The starting design, a 92-residue minibinder, lies against a DUF4412 domain-containing protein from Chitinophagaceae. Its third helix covers the target's strands, while its first helix and a loop reach neighbouring target helices.

Target: MKIRSLILLTLLPAAINAYAQKPFTEGTITYKVKVEAAGKKVSEGTYTFIIKGGQVRKELQMSNGYNYALLMNCNSNTIYSLQNHNGKKYAIQLNMDEMRDRQQKYTGATLKGEKNTGKIIAGITAFKGDLAYTDGSHLEIYFTPEWYPDKQLTYERFPGATFLPLAFTYIEDDSHTMYMEAETVSVAPVENAVFRVPNEYKIITNAEYKQLSR

Starting binder: MLDFDFKDLDVDDPQRLFWMILKLYAKAFEAGESFDEVDDIVDEIYKKANEENRAILLLMLKFNYAYEDDLDEEEEKYFKELSKKLSEFAKK

Here is the predicted structure of the unmutated complex.
């Protein structure tokens, strides 16, 4: 009786919070990627977003073999772009402040017209909304309010989000549209090795990398 | 004067295509030349690329943070023009 009453009391404060959001500070989100041109699928792949504390790995893997990865560490203020250049692998040291500056145009966005769709994405009940950016542009987004991402580490287009993106258009221009839809969302522990530059990559500065292109 | 052999356009590697295009524009810019000849070469490269590789070239343009980082004023003008041309080219 005491144990059951104590458990009930500890659960009541959590139930009072209308959105008992969970921080997404360690885990993995895998998005299916589809690229369309003229309404026709021309490419597909996977975008993987891996987080542990102040560490992020962003990884794009396309079906034709193209890959891209970004390693970020907010604790040491370091960032590496993992690139292939003429068959050689480089880890290019970038400036974290300049990366954050490129994302500033997405700050101050407001989410409007939220609706529980009943649609299931990655095993999660999806809400749908319209994300209005300060430049007047809009983005239709499927999301869950159950999670909120680490404020230090943001999705490129969603700085300061109080929700977890599940499906959205990542790139849209006159000729191509890149869609993302979550396939899995996992809060399983992440190995620290995921955030290290692989041994086959030569670490160089951005200036050295630009000299390779000249 | 650009030294480019169209016989070498059989490129299945979109990263090679991207860097080749950047190098062509960089050479014309450093020589103080218009981009007209490079535009013609890039049109032929893009025309030979399949639809998936064309899409990947656009993705590389959008994700090439390394090349955009630490630009001086002159490099910023050059990269802005290059990005604009590649985006216009991609609409073909």
């Amino acid at each position: 009786m005491k144990i059951r009453s104590l458990i009930l009391l500890t659960l009541l404060p959590a139930a009072i919070n209308a959105y008992a959001q969970k921080p997404f500070t360690e885990g993995t989100i895998t998005y299916k990627v589809k690229v369309e041109a003229a309404g026709k699928k021309v490419s597909e792949g996977t975008y993987t977003f891996i987080i542990k504390g102040g560490q992020v790995r962003k990884e794009l893997q396309m079906s034709n073999g193209y890959n891209y990865a970004l390693l970020m560490n907010c604790n040491s203020n370091t960032i590496y772009s993992l690139q292939n250049h003429n068959g050689k692998k480089y880890a290019i040291q970038l400036n974290m402040d300049e990366m954050r500056d490129r994302q500033q145009k997405y700050t101050g966005a407001t989410l409007k017209g939220e609706k529980n769709t009943g649609k299931i994405i990655a095993g999660i009940t999806a809400f749908k909304g319209d994300l209005a950016y300060t430049d007047g542009s809009h983005l239709e987004i499927y999301f869950t309010p159950e999670w909120y991402p680490d404020k230090q580490l943001t999705y490129e287009r969603f700085p300061g989000a109080t929700f977890l993106p599940l499906a959205f258009t990542y790139i849209e221009d006159d000729s191509h549209t890149m869609y993302m839809e979550a396939e899995t969302v996992s809060v399983a522990p992440v190995e620290n090795a995921v955030f290290r530059v692989p041994n086959e990559y030569k670490i160089i500065t951005n200036a050295e990398y630009k000299q390779l292109s000249r | 004067m650009l030294d480019f052999d169209f016989k070498d356009l059989d490129v299945d590697d979109p990263q090679r295509l991207f860097w080749m295009i950047l190098k062509l524009y960089a050479k014309a810019f450093e020589a103080g030349e218009s981009f007209d000849e490079v535009d013609d070469i890039v049109d032929e490269i893009y025309k030979k690329a399949n639809e998936e590789n064309r899409a990947i070239l656009l993705l590389m343009l959008k994700f090439n943070y390394a090349y955009e980082d630490d630009l001086d004023e002159e490099e910023e003008k050059y990269f802005k023009e290059l990005s604009k041309k590649l985006s216009e080219f991609a609409k073909k």

All structures and outcomes here come from a computational model, not from observation. Each step makes substitutions in the incumbent, the best binder so far, and is compared with it.

## Step 1

What do Glu30 to Asp and Leu58 to Phe do?

Prediction: The variant is superior by the score and becomes the incumbent. Leu58 touched only target His176; the broader ring also reaches Val35, Ile171, Glu172 and Asp173, probably explaining the gain. Asp30 preserves the salt bridge to target Arg214.

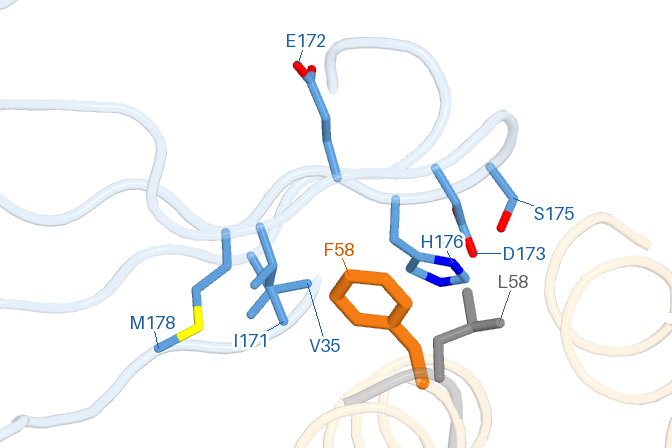
Leu58 to Phe (old side chain gray, new orange) beside target Val35, Ile171 and His176 (blue). Only one of the repeated predictions is pictured each time, with dashes for its possible hydrogen bonds; the text goes by what most predictions agree on, which may be fewer bonds.

## Step 2

How do Trp19 to Phe, Ile56 to Leu and Ala66 to Glu fare?

Prediction: They are inferior by the score. The binder shifts. Phe19 cannot replace tryptophan's hydrogen bond to target His85, Leu56 loses target Met62, and Glu66 brings negative charge near target Glu156, plausibly causing repulsion.

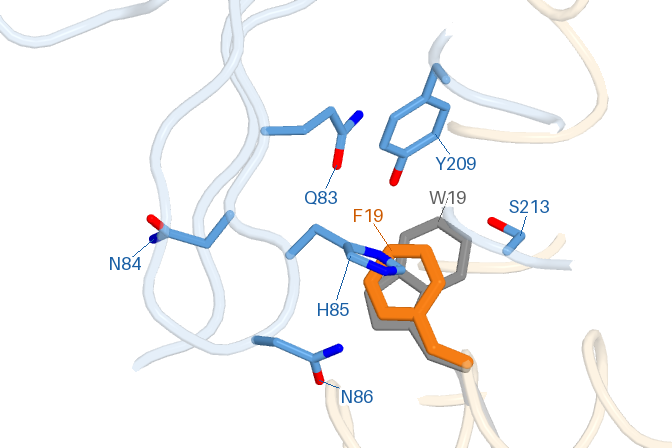
Trp19 to Phe, with target His85 and Tyr209.

## Step 3

What follows from Lys62 to Tyr, Phe63 to Val and Asp70 to Ser?

Prediction: An inferior design by the score. Phe63 nestled among target Tyr47, Leu60, Tyr68, Tyr170, Ile171 and Met178; valine retains only Tyr68, probably underfilling this hydrophobic pocket. Position 70 also loses its backbone hydrogen bonds.

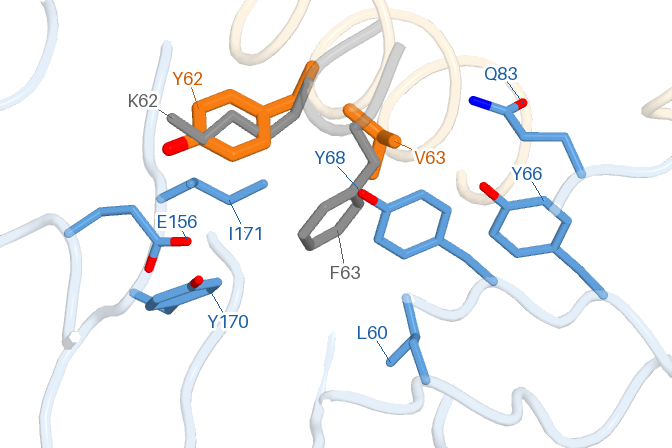
Phe63 to Val and Lys62 to Tyr, with target Leu60, Tyr68 and Ile171.

## Step 4

What about Ile56 to Asn with Lys62 to Asn?

Prediction: By the score, this pair is inferior. Asn56 hydrogen-bonds to target Asn64 but leaves Met62, perhaps a poor trade for hydrophobic contact. Position 62 still touches target Ile171.

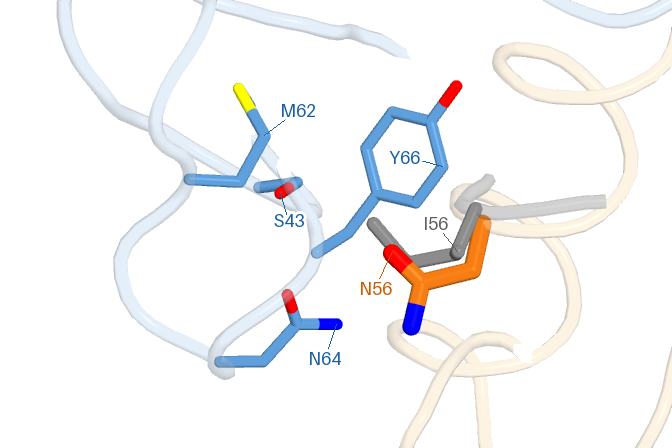
Ile56 to Asn, with target Met62, Asn64 and Tyr66.

## Step 5

Where do Phe58 to Thr, Tyr67 to Trp and Phe89 to Leu lead?

Prediction: To a far inferior score. Small, polar Thr58 only grazes target Asp173 and His176, surrendering the ring's broad contact. Trp67 loses tyrosine's hydrogen bond to target Ser213, while position 89 stays off the interface.

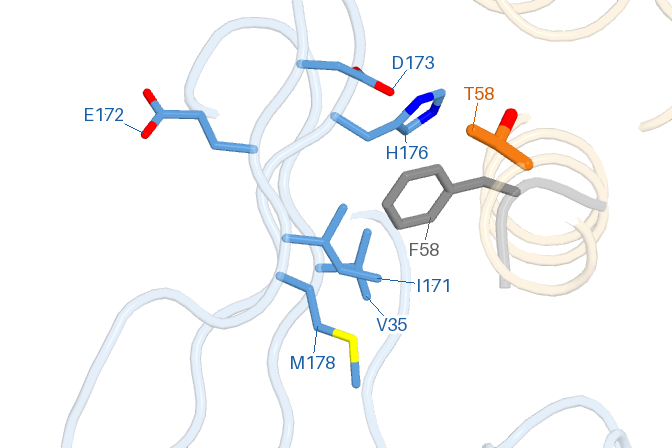
Phe58 to Thr, with target Val35, Asp173 and His176.

## Step 6

Do Met60 to Glu and Glu75 to Phe matter?

Prediction: The score is about level, and the incumbent stays. Glu60 still rests on target Tyr66. Phe75 swaps a salt bridge with target Lys210 for packing against it, suggesting that bridge is replaceable.

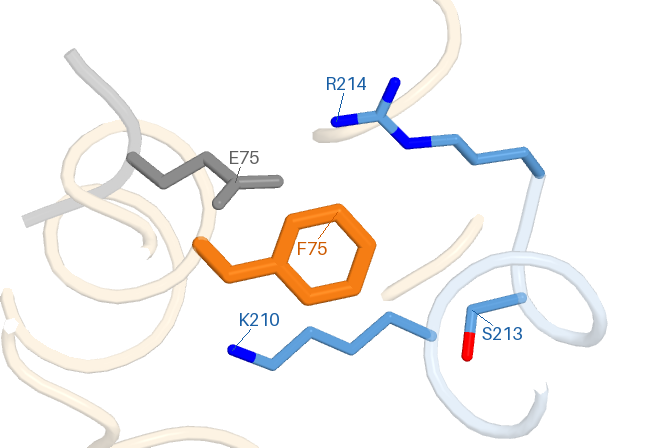
Glu75 to Phe near target Lys210, with the old binder overlaid on the new pose.

## Step 7

What happens with Trp19 to Arg and Asp30 to Ala?

Prediction: The result is inferior by the score. Arg19 loses tryptophan's hydrogen bond to target His85 and its contact with Tyr209. Uncharged Ala30 cannot pair with target Arg214. Either loss could be responsible.

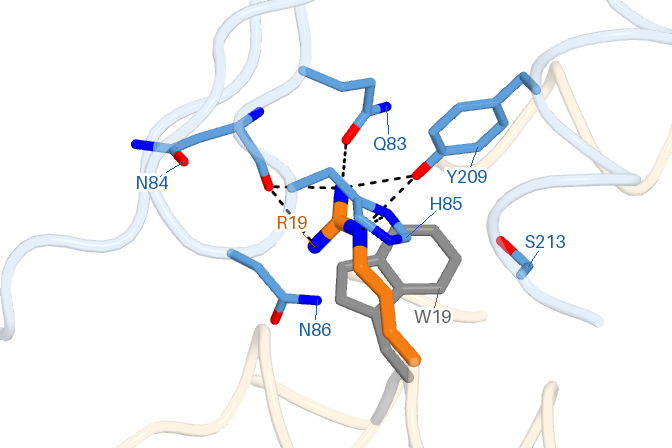
Trp19 to Arg, with target His85 and Tyr209.

## Step 8

How do Gln15 to Tyr, Phe58 to Thr and Asp69 to His compare?

Prediction: They score as far inferior. No reliable pose emerges, so the new contacts are unknown. The substitutions remove the ring at 58 and the acid that paired with target Arg102.

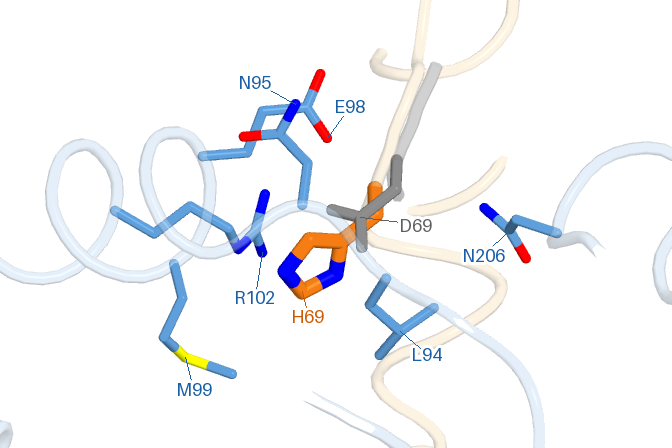
Asp69 to His, with target Glu98 and Arg102.

## Step 9

And Phe58 to Thr with Asp69 to Ser and Ser87 to Lys?

Prediction: The score rates this set inferior. Thr58 again makes little contact, and Lys87 merely brushes target Asp173. Ser69 keeps backbone hydrogen bonds to target Asn206 and Lys210 but loses the Arg102 salt bridge.

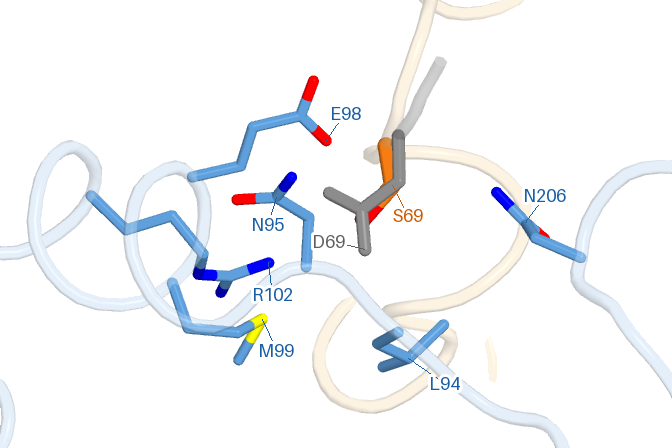
Asp69 to Ser, with target Arg102 and Asn206.

## Step 10

What comes of Phe58 to Leu, Asp69 to Glu and Asp70 to Leu?

Prediction: A far inferior design by the score. Its placement is too uncertain for contacts to explain why. Leu58 was present at the start, so the loop substitutions may contribute.

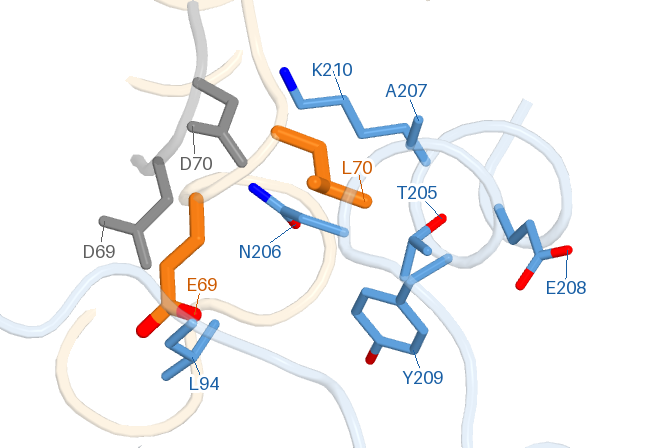
Asp69 to Glu and Asp70 to Leu, overlaid on the earlier pose near target Asn206 and Lys210.

## Step 11

What is the effect of Asp30 to Ser and Leu59 to Thr?

Prediction: The pair proves inferior by the score. Ser30 gives up the salt bridge to target Arg214. Thr59 touches target Tyr66 and Met178 but loses Val35 and Met62, nonpolar neighbours that probably suit leucine better.

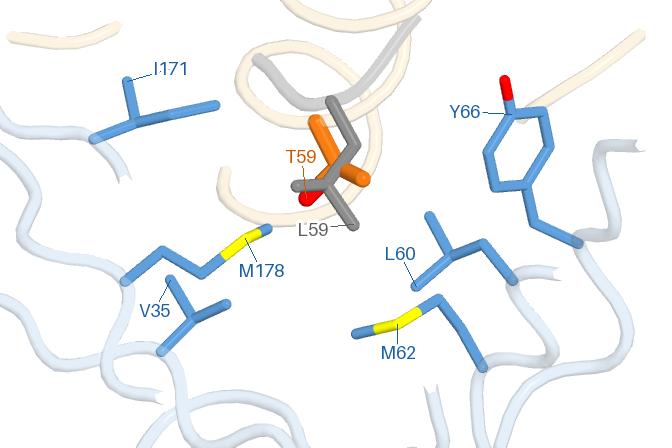
Leu59 to Thr, with target Val35, Met62 and Met178.

## Step 12

Do Leu22 to Glu, Asn53 to Gln and Asp69 to Glu change anything?

Prediction: The score is essentially unchanged, so the incumbent remains. Positions 22 and 53 had little contact to lose. Glu69 still hydrogen-bonds to target Asn95 and Lys210 but no longer pairs with Arg102, suggesting that salt bridge is dispensable.

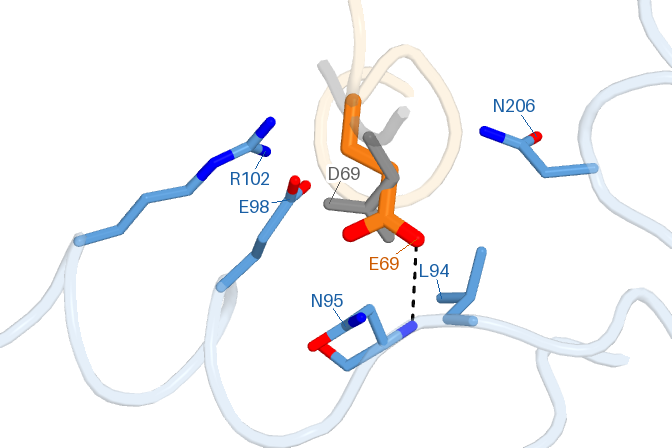
Asp69 to Glu, with target Asn95, Glu98 and Arg102.

## Step 13

How does the binder take Glu51 to Asp, Glu52 to Leu and Asp70 to Phe?

Prediction: By the score it is far inferior. Previously, Glu51 paired with target Lys40, Glu52 hydrogen-bonded to target Ser63, and Asp70 sat by target Glu98 and Lys210. Hydrophobic replacements may suit these polar sites poorly, but no dependable pose shows this.

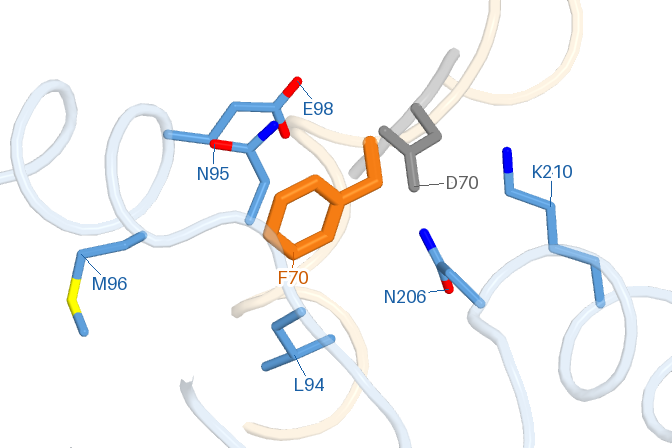
Asp70 to Phe, overlaid on the earlier pose near target Glu98 and Lys210.

## Step 14

What do Phe58 to Ile, Asn64 to Asp and Tyr65 to Met bring?

Prediction: An inferior score. Ile58 reaches only target His176. Met65 keeps target Met99 but loses Tyr68, Leu94 and Arg102. Asp64's new hydrogen bond to target Gln83 apparently cannot compensate.

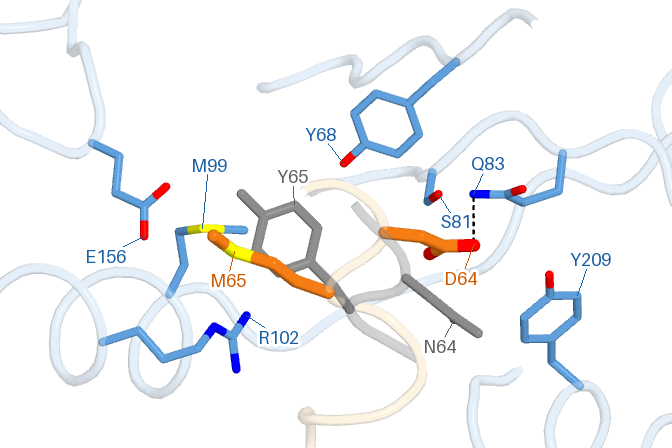
Tyr65 to Met and Asn64 to Asp, with target Tyr68, Gln83 and Met99.

## Step 15

What about Asn64 to Tyr, Tyr65 to Ala and Ala66 to Gln?

Prediction: This variant is far superior by the score and becomes the incumbent. The contacts do not explain the gain. Tyr64 only skims target Tyr209, Ala65 abandons tyrosine's packing, and position 66 switches its backbone hydrogen bond from target Asn206 to Arg102. The helix end may be settling differently.

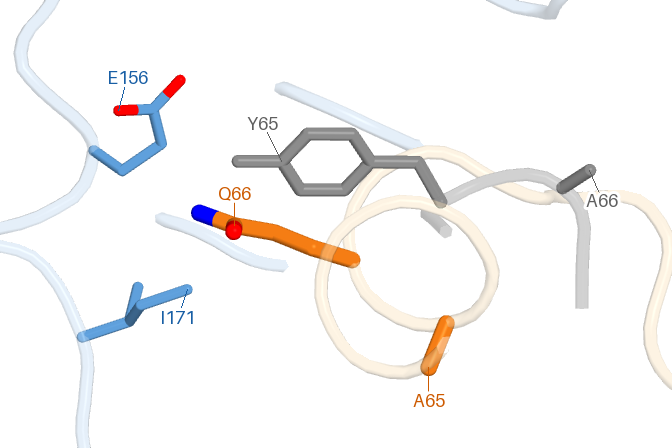
Ala66 to Gln and Tyr65 to Ala near target Glu156 and Ile171, with the old binder overlaid on the new pose.

## Step 16

How do Ala26 to Asn, Glu68 to Met and Asp69 to Gly perform?

Prediction: Superior by the score, they are carried forward. Asn26's amide adds hydrogen bonds to target Ser213, and nonpolar Met68 adds packing against target Tyr209 and Lys210. Gly69 removes an acid beside target Glu98, its backbone bonding to Asn206 and Lys210. All three could contribute.

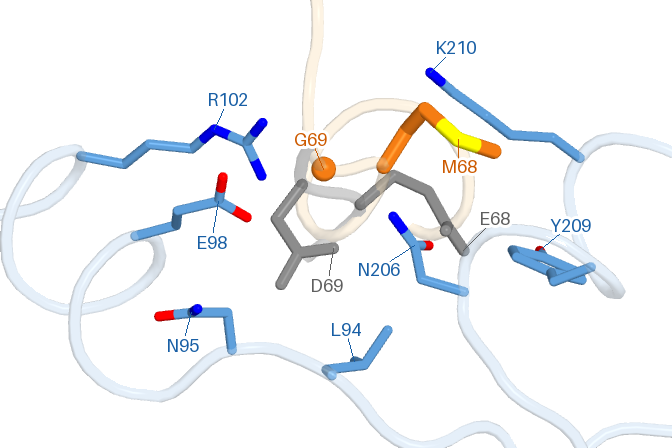
Asp69 to Gly and Glu68 to Met, with target Asn206, Tyr209 and Lys210.

## Step 17

What results from Ile56 to Leu and Ser87 to Asn?

Prediction: The variant is inferior by the score, although Asn87 gains hydrogen bonds to target Ser175. Leu56 again misses target Met62, suggesting isoleucine's branching fits better, though step 12 lost that contact without evident cost.

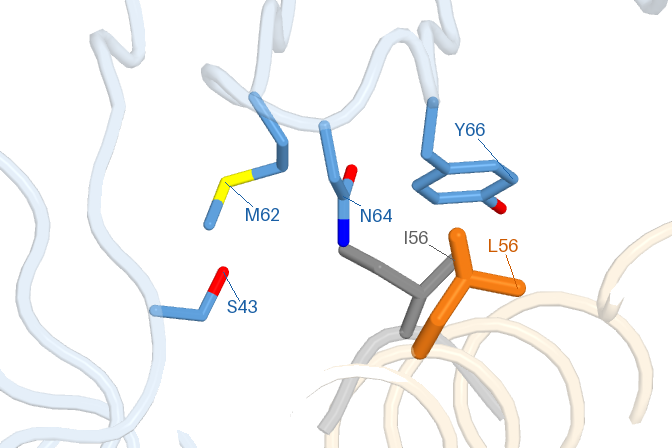
Ile56 to Leu, with target Met62, Asn64 and Tyr66.

## What the target wants

The best design combines steps 1, 15 and 16. It is far superior to the start by the score, with a confidently modelled interface.

Final binder: MLDFDFKDLDVDDPQRLFWMILKLYNKAFDAGESFDEVDDIVDEIYKKANEENRAILFLMLKFYAQYMGDLDEEEEKYFKELSKKLSEFAKK

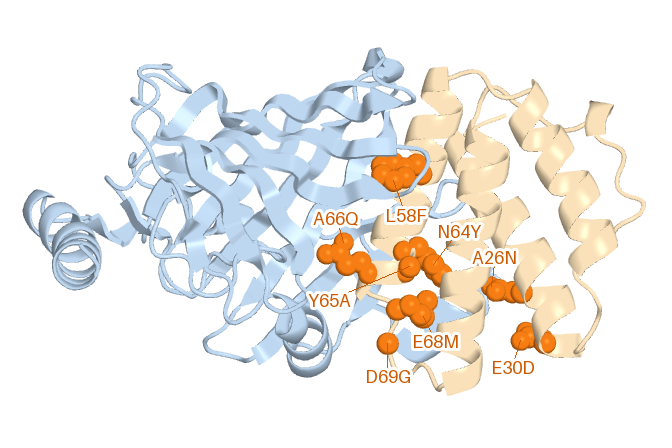
The final complex, target pale blue and binder pale orange, with substituted side chains as orange spheres.

The predictions favor a hydrophobic face on the binder's third helix: Phe58 across target Val35 and His176, Phe63 in the pocket around target Leu60 and Tyr170, and Ile56 and Leu59 against target Met62. In the final model, binder Tyr67 also packs against target Tyr68, Leu70, Leu94 and Met99.

Around this core, they favor Trp19 by target His85, Asn26 by target Ser213 and an acid at 30 facing target Arg214. The binder's Tyr64, Ala65 and Gln66 are favored as a set, followed by Met68 and Gly69 against the target helix bearing Tyr209.

They argue against shrinking Phe58 or Phe63, polar residues at 56 or 59, and bulky hydrophobic residues at 70. Because substitutions always came in groups, each single-position preference remains an inference.